# Mutating an antibody against ribosomal protein bL12

The binder, an antibody Fv, covered a mostly helical surface of large ribosomal subunit protein bL12, where lysines and an arginine lay among hydrophobic side chains and short loops.

Target: MSAATDQILEQLKSLTLLEASELVKQIEEAFGVSAAAPVGGGMMMMAPGGAAPAAAEPEEEKTEFDVVLEDVPADKKIAILKVVRAITGLGLKEAKDLVESAPKPIKEATNKDDAESIKKQLEEAGAKASVK

Starting antibody: VH: EVQLLESGGRLVQPGGSLTLSCAASGFTFSSYDMSWLRQAPGKGLEWVSGISGSGKFTYYAASVKGRFTISRDNSKNTLYLQMNSLTADDTAVYYCAKLDEYDDDTLEPAYWGQGTLVTVSS VL: DIQMTQSPSTLSASVGDRVNITCRASQSIGNNLAWYQQKPGKAPKFLMYKAKNLYTGVPSRFSGSGSGTEFTLTISSLQPDDFATYYCQHNDDYIFTFGQGTKVEIK

A model of the two together, with the target as the first chain:
């Protein structure tokens, strides 16, 4: 631990809660960042009194998504199998077992963009898929 | 050693029904897709029907769709073909085949049984 | 439906001859073509897959060429064991289509 961080810690101990709150705000302004607020959407500032309220959905930002292969039509099995192999990197035997076991998760704990891309690829091959 | 033994071929009258069986050994039966193929006397080879390893997906040639039903019993290592509404055009030697995968993207009937003769005649 | 047409239907040849059998697809099938050998009273025997690849145990005198719509099976030096009927086959989403066959007979 550096001597600089020790000095800052001692100065922080002398602050009131109000002063600490203001310091956090000034740090955000100085560094040009918003804290990514994982804390229940507290970083979304409502504009006071001006606009008709948009239906601002209080969204919890999921960081991890699963893609579920929901349905595989028999006449599309081969096309879907090729997509599943490309997505999962599985050997053909394992991928066949996965496709034949639908509904089945094929990707777990990925980001939203990746999950939606995978869902789209599966649907283009003729499958039914979902992001959860 | 892969072994496929077809049975149940016999003479039947037009409009009749027949069930063929194929006893499989020498491999993990439930892991492999299977097919029935046939060859009319003096004629070429014709694919009839296919089934996935689990039995979940079935496939039929247009000439037999609605009349034939493929099935498997993975606990008995046996493939079946139920044939209904038979006509003279169904007269053939019927082969059971194990499909193997090559180059991770193609399935081929690599192992064939000896065949069983079905004759449809009055 | 993809149709497979073989030529010739029958071919007469002598031991030692170079033999070519042609298979034509009604539309492009890439390289997704297999070859089979069948002797009378016997089940077909798998020879080649993906147009050019020999199956295990097939003699090196067998070779394959072609892509798209036209394919050739070649036997470089015909042996007595090679007198048989040869079939090409294509697989399209579990629909298997065979050519009508080419019978290779002793001259």
């Amino acid at each position: 631990m550096s001597a600089a961080t020790d000095q800052i810690l001692e100065q922080l101990k002398s602050l009131t809660l109000l002063e600490a709150s203001e310091l956090v705000k000034q740090i955000e302004e100085a560094f040009g960042v918003s804290a990514a607020a994982p804390v229940g959407g507290g970083m979304m500032m409502m504009a006071p009194g001006g606009a008709a309220p948009a239906a601002a959905e209080p969204e919890e930002e999921k960081t991890e998504f699963d893609v579920v292969l929901e349905d595989v039509p028999a006449d599309k099995k081969i096309a879907i199998l090729k997509v599943v192999r490309a997505i999962t990197g599985l050997g053909l035997k394992e991928a066949k077992d996965l496709v034949e076991s639908a509904p089945k998760p094929i990707k777990e704990a990925t980001n939203k963009d990746d999950a939606e891309s995978i869902k789209k690829q599966l649907e283009e091959a003729g499958a039914k898929a979902s992001v959860k | 050693e892969v072994q496929l033994l077809e049975s149940g071929g016999r003479l039947v009258q037009p409009g009749g029904s027949l069930t063929l069986s194929c006893a499989a050994s020498g491999f993990t039966f439930s892991s492999y897709d299977m097919s029935w193929l046939r060859q009319a006397p003096g004629k070429g080879l014709e694919w009839v029907s296919g089934i996935s390893g689990s039995g979940k997906f079935t496939y039929y040639a247009a000439s037999v769709k609605g009349r034939f039903t493929i099935s498997r019993d993975n606990s008995k290592n046996t493939l079946y073909l139920q044939m209904n509404s038979l006509t003279a055009d169904d007269t053939a030697v019927y082969y059971c085949a194990k499909l193997d995968e090559y180059d991770d993207d193609t399935l081929e009937p690599a192992y064939w049984g000896q065949g069983t003769l079905v004759t449809v005649s009055s | 439906d993809i149709q497979m047409t073989q030529s010739p239907s029958t071919l007469s040849a002598s031991v030692g001859d170079r033999v070519n059998i042609t298979c034509r697809a009604s539309q492009s099938i890439g390289n997704n073509l297999a070859w089979y050998q069948q002797k009378p009273g016997k089940a077909p025997k798998f020879l080649m897959y993906k147009a050019k690849n020999l199956y295990t145990g097939v003699p090196s005198r067998f070779s394959g060429s072609g892509s798209g719509t036209e394919f050739t099976l070649t036997i470089s030096s015909l042996q007595p064991d090679d007198f048989a009927t040869y079939y090409c086959q294509h697989n399209d989403d579990y629909i298997f289509t065979f050519g009508q066959g080419t019978k290779v007979e002793i001259k």

Structures and effects alike were determined by computation and not by experiment. HC and LC mark the antibody's heavy and light chains, and residues without either label belong to the target. Numbering is sequential along each chain. Each mutant was built from the incumbent, the best design up to that point.

## HC Glu101 to Ser and LC Asp93 to Tyr

HC Glu101, in CDR-H3, rested against Leu92, while LC Asp93, in CDR-L3, only grazed Ile78. The Ser and Tyr mutant was predicted to be by far the stronger binder, and it replaced the starting antibody as the incumbent.

HC Ser101 scarcely reached Leu92, but LC Tyr93 lay against Leu81, Lys82 and Leu92 and hydrogen-bonded to Arg85. HC Asp104 gained hydrogen bonds to the backbone of Leu92 and Lys93, and LC Tyr94 bonded to Lys77, although HC Ser54 lost a bond to Glu100. The new ring plausibly covered a hydrophobic patch, but neither mutation was made alone.

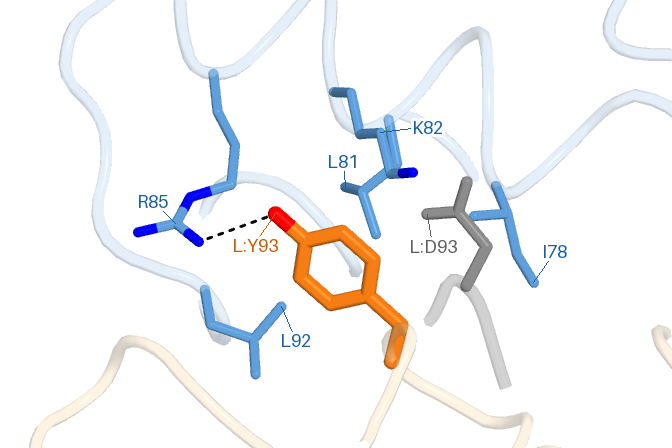
LC Asp93 to Tyr near Leu81, Arg85 and Leu92, with the old binder laid onto the new pose (old side chain gray, new orange, target residues blue). Only one of the repeated predictions is pictured each time, with dashes for its possible hydrogen bonds; the description keeps to bonds found in a majority of the models.

## HC Asp33 to Ile

HC Asp33, in CDR-H1, formed a salt bridge with Lys96. With Ile there, the modelled interaction lost much strength against the incumbent. No reliable pose emerged, though removing the lysine's charge partner was a likely cause.

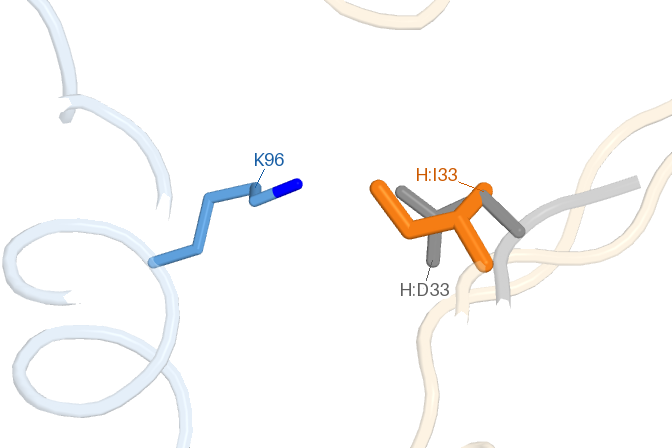
HC Asp33 to Ile, with Lys96.

## HC Leu107 to Phe and LC Ile95 to Leu

HC Leu107, in CDR-H3, contacted Leu92, and LC Ile95, in CDR-L3, contacted Ile78. With Phe and Leu in place, predicted binding fell.

HC Phe107 reached Lys96 as well as Leu92, but LC Leu95 made no lasting contact. Hydrogen bonds from HC Lys56 and HC Asp104 to the target backbone also disappeared. Either change in shape could have disturbed the fit.

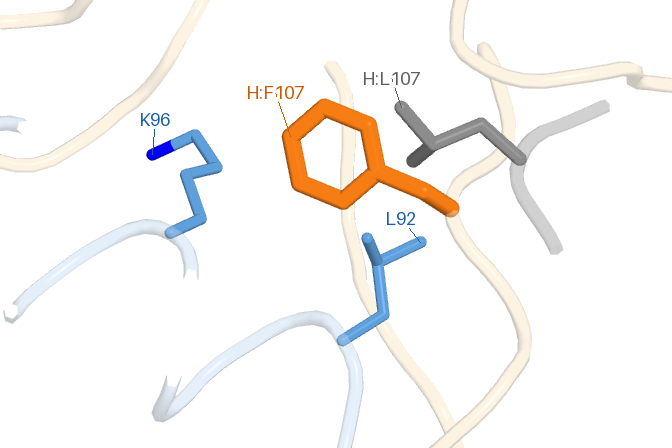
HC Leu107 to Phe, with Leu92 and Lys96.

## HC Phe57 to Tyr and HC Asp104 to Glu

HC Phe57, in CDR-H2, lay across Val72, Ala74, Lys77 and Glu100. HC Asp104, in CDR-H3, sat against Gly91 and bonded to the backbone of Leu92 and Lys93. In the Tyr and Glu mutant, computed binding deteriorated.

HC Tyr57 kept the packing and added a hydrogen bond to the Val72 backbone. HC Glu104 retained the main-chain bond to Leu92 but lost the side-chain bonds, perhaps because its extra methylene misplaced the carboxylate.

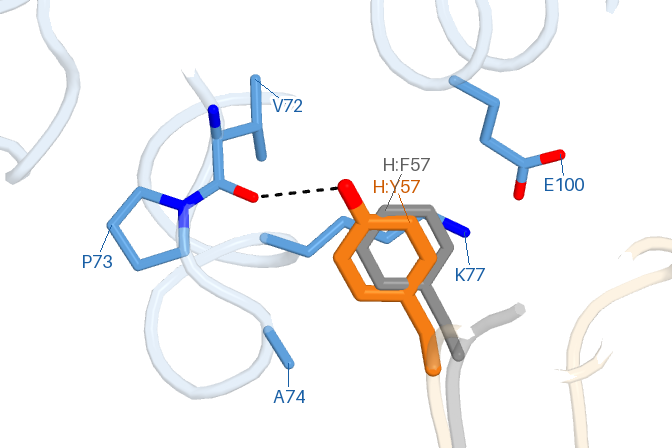
HC Phe57 to Tyr, with Val72, Ala74, Lys77 and Glu100.

## HC Ser52 to Lys and HC Phe57 to Trp

In CDR-H2, HC Ser52 brushed Lys77 and Glu100, which HC Phe57 also contacted. Carrying Lys and Trp, the antibody was greatly impaired in predicted binding. It could not be placed with confidence, so crowding or repulsion from the target's lysines remained conjecture.

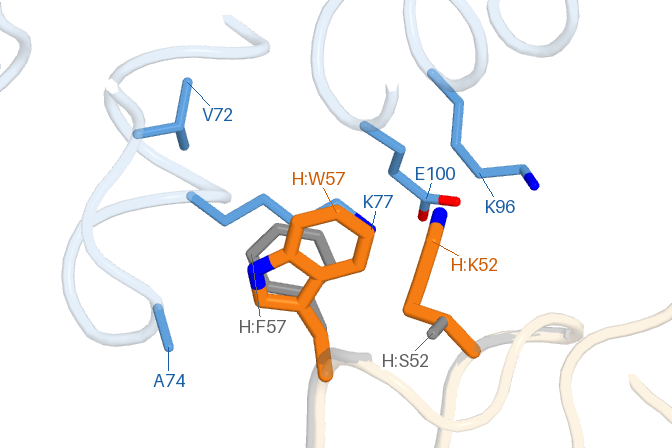
HC Ser52 to Lys and HC Phe57 to Trp, laid onto the earlier pose, with Lys77, Lys96 and Glu100.

## LC Tyr93 to Val

LC Tyr93 covered Leu81, Lys82 and Leu92 and bonded to Arg85. Introducing Val gave a steep decline in modelled binding.

LC Val93 touched only Ile78 and Leu81, and HC Asp104 lost its side-chain bonds to the target backbone. Hydrophobicity alone seemed a poor substitute for tyrosine's reach and hydroxyl group.

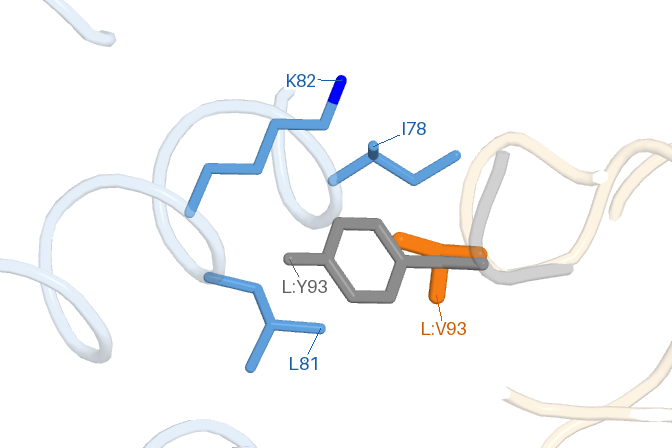
LC Tyr93 to Val near Ile78, Leu81 and Lys82, with the old binder laid onto the new pose.

## HC Lys56 to Met

HC Lys56, in CDR-H2, hydrogen-bonded to the backbone of Glu100. The Met mutant was computed to be much the weaker binder.

HC Met56 merely leaned on Glu100, and HC Asp104 and HC Asp105 lost hydrogen bonds too. Methionine resembles lysine in shape but lacks its donor group, which may have helped to seat the antibody.

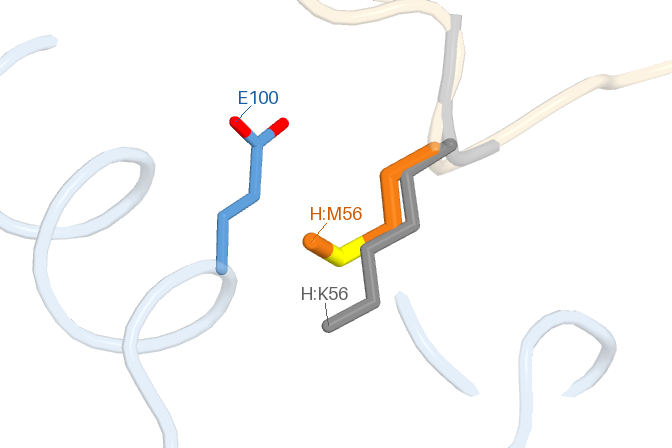
HC Lys56 to Met, with Glu100.

## LC Tyr93 to Glu

The partners of LC Tyr93 included the basic Lys82 and Arg85 alongside Leu81 and Leu92. With Glu there, the predicted interaction lost a great deal of strength.

LC Glu93 formed a salt bridge with Arg85 and touched Ile78 and Lys82, but left the leucines. HC Lys56 and HC Asp104 lost bonds to the target backbone. A matching charge apparently could not replace the ring's packing.

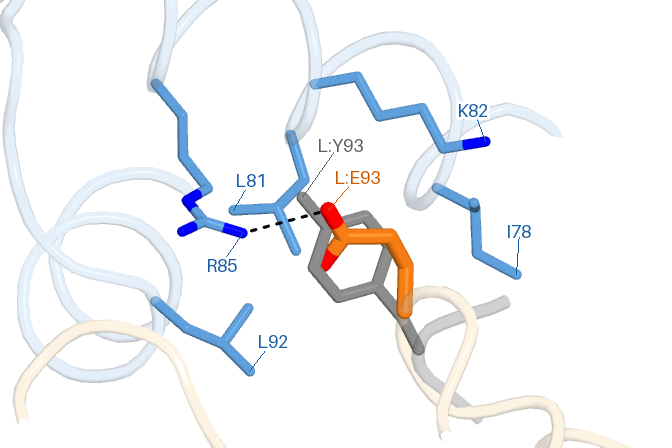
LC Tyr93 to Glu, with Leu81, Lys82, Arg85 and Leu92.

## HC Glu108 to Gln and LC Tyr94 to Asp

HC Glu108, in CDR-H3, had no persistent partner. LC Tyr94, in CDR-L3, bonded to Lys77 and lay against it, Ile78 and Lys96. With Gln and Asp in place, predicted binding rose, and this mutant became the incumbent.

LC Asp94 formed a salt bridge with Lys96, HC Gln108 remained unengaged, and HC Lys56 lost its bond to Glu100. An acid may have suited the surrounding lysines, but the contributions of the mutations were not separated.

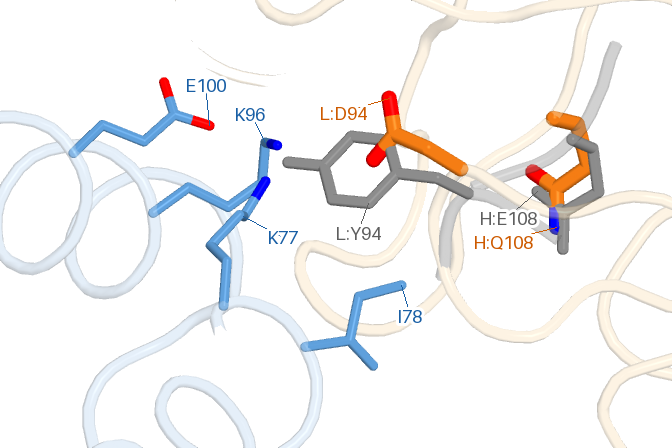
LC Tyr94 to Asp and HC Glu108 to Gln, with Lys77, Ile78 and Lys96.

## HC Ser31 to Asp

HC Ser31, in CDR-H1, made glancing contact with Lys93. On mutation to Asp, computed binding improved, giving a new incumbent.

HC Asp31 found no stable partner, and the salt bridge from LC Asp94 to Lys96 vanished, so the contacts did not explain the gain. Longer-range attraction to the basic surface was one possibility.

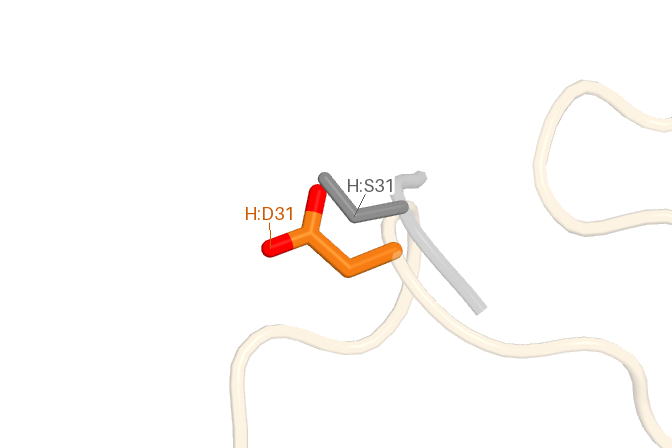
HC Ser31 to Asp, with no target residue close enough to draw.

## LC Asp92 to Asn and LC Tyr93 to Val

In CDR-L3, LC Asp92 formed a salt bridge with Lys82, and LC Tyr93 now touched Ile78 besides its earlier partners. Carrying Asn and Val, the antibody was severely impaired in modelled binding.

LC Asn92 only skimmed Ile78 and Lys82, and LC Val93 kept just Leu81 and Leu92. LC Asp94 gained salt bridges, but HC Asp104 lost its side-chain bonds. Val had already been unfavorable alone, so the cost of removing the charge stayed uncertain.

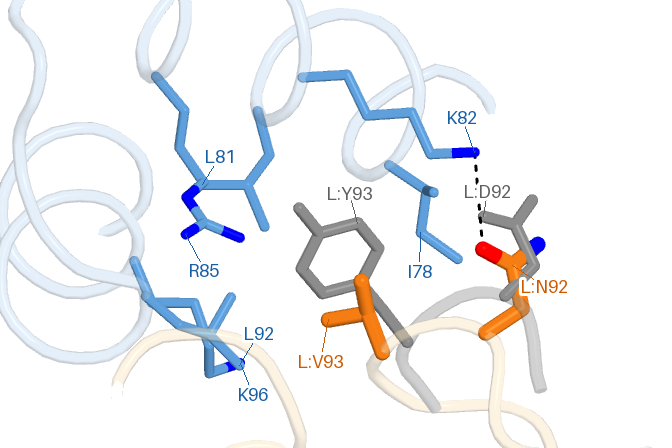
LC Asp92 to Asn and LC Tyr93 to Val, with Ile78, Leu81, Lys82 and Leu92.

## HC Leu99 to Val

HC Leu99, in CDR-H3, made no sustained contact with the target. Introducing Val gave a large decline in predicted binding.

HC Val99 made none either, yet HC Asp104 and HC Asp105 lost hydrogen bonds, even as LC Asp94 gained salt bridges. The leucine may have supported the shape of the loop.

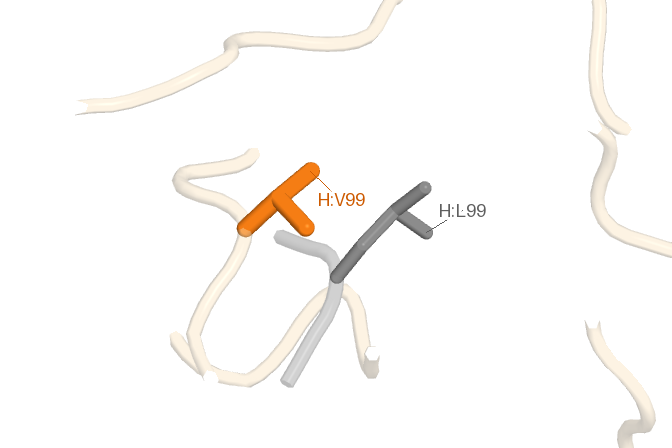
HC Leu99 to Val, with no target residue near enough to show.

## HC Asp104 to Ala and HC Leu107 to Ile

HC Asp104 engaged Arg85 and the stretch from Gly91 to Lys93, while HC Leu107 rested on Leu92. The Ala and Ile mutant was predicted to be a far weaker binder than the incumbent.

HC Ile107 still met Leu92, but HC Ala104 held Leu92 and Lys93 only through its main chain. The missing carboxylate was a plausible cause, though this pair did not isolate it.

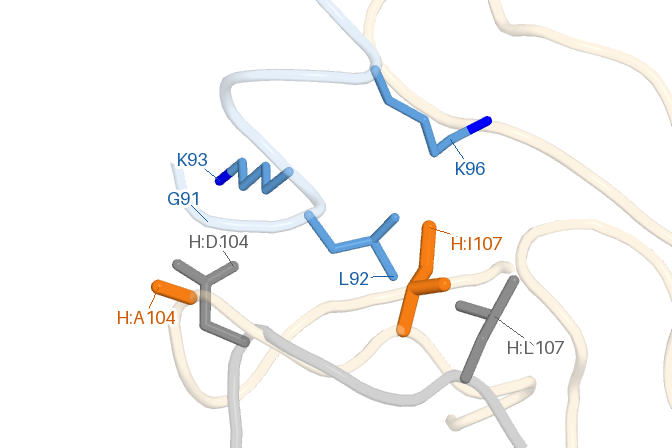
HC Asp104 to Ala and HC Leu107 to Ile, with Gly91, Leu92 and Lys93.

## HC Tyr32 to Asn

HC Tyr32, in CDR-H1, had no regular contact with the target. With Asn there, the modelled interaction kept roughly the same strength, and the incumbent was retained.

HC Asn32 was likewise unengaged, although LC Tyr93 added packing against Arg85. The ring at HC position 32 appeared dispensable.

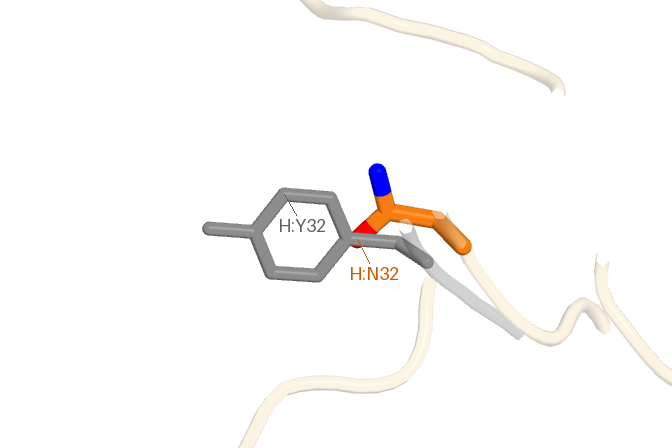
HC Tyr32 to Asn, with no target residue within drawing range.

## HC Asp104 to Ser

The side chain of HC Asp104 accepted hydrogen bonds from the backbone of Leu92 and Lys93. With Ser in place, computed binding fell sharply.

HC Ser104 kept only the main-chain bond to Leu92, and new salt bridges from LC Asp94 did not compensate. Together with the Glu and Ala mutants, this suggested that the site needed a carboxylate at aspartate's length.

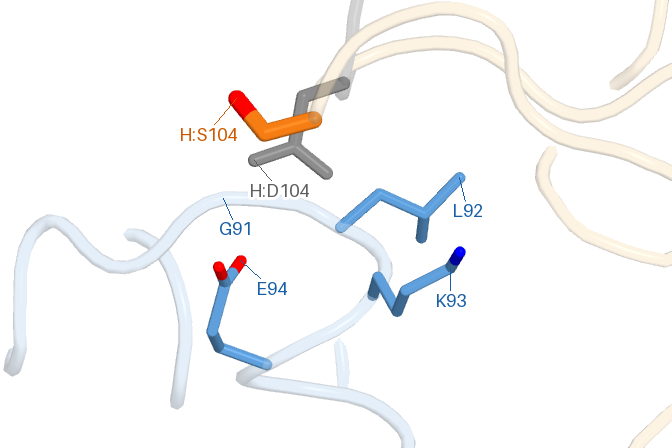
HC Asp104 to Ser, with Gly91, Leu92, Lys93 and Glu94.

## HC Phe57 to Pro and LC Ile95 to Met

HC Phe57 covered Val72, Ala74, Lys77 and Glu100, and LC Ile95 met Ile78. Carrying Pro and Met, the antibody was heavily impaired in predicted binding.

The pose changed, leaving HC Pro57 against Gly91 and LC Met95 without a steady partner. Losing the aromatic ring or constraining CDR-H2 could have been responsible, as could the LC mutation.

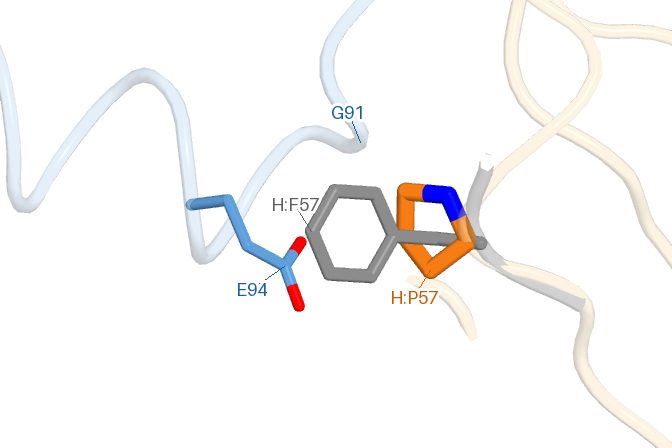
HC Phe57 to Pro near Gly91 and Glu94, with the old binder laid onto the new pose.

## The resulting antibody and the target's preferences

The best design carried HC Ser31 to Asp, HC Glu101 to Ser, HC Glu108 to Gln, LC Asp93 to Tyr and LC Tyr94 to Asp. It was predicted to bind far better than the starting antibody, with moderate confidence in its modelled interface.

Final antibody: VH: EVQLLESGGRLVQPGGSLTLSCAASGFTFSDYDMSWLRQAPGKGLEWVSGISGSGKFTYYAASVKGRFTISRDNSKNTLYLQMNSLTADDTAVYYCAKLDSYDDDTLQPAYWGQGTLVTVSS VL: DIQMTQSPSTLSASVGDRVNITCRASQSIGNNLAWYQQKPGKAPKFLMYKAKNLYTGVPSRFSGSGSGTEFTLTISSLQPDDFATYYCQHNDYDIFTFGQGTKVEIK

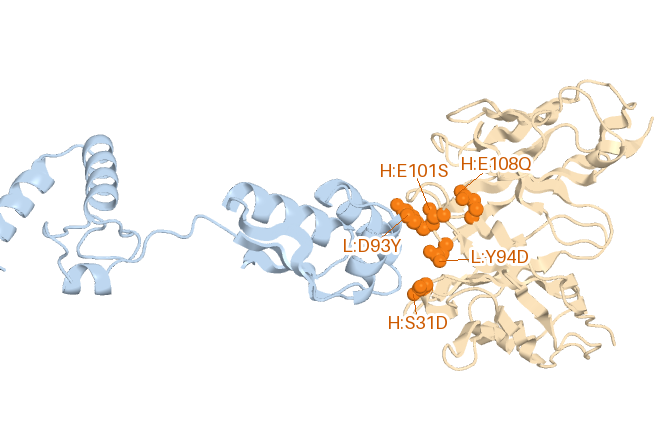
The final complex, with the target pale blue, the antibody pale orange and the mutated side chains as orange spheres.

The predictions favored a tyrosine at LC position 93, spanning Ile78, Leu81, Lys82 and Leu92 while bonding to Arg85, and an aspartate at HC position 104, gripping the backbone of Leu92 and Lys93. They also favored an acid at HC position 33 facing Lys96, and a lysine at HC position 56 bonding to the Glu100 backbone.

HC Phe57, HC Leu107 and LC Ile95 supplied packing and LC Asp92 paired with Lys82, but these were changed only in double mutants. HC Tyr59, on Lys77 and Ile78, and HC Asp105, on Arg85, were never varied. Added acid was favored at HC position 31 and possibly at LC position 94.

The changes to avoid, by these predictions, were trading LC Tyr93 for a small or acidic side chain, altering the length or charge of HC Asp104, making HC position 33 or 56 nonpolar, and shortening HC Leu99, which mattered without steadily touching the target.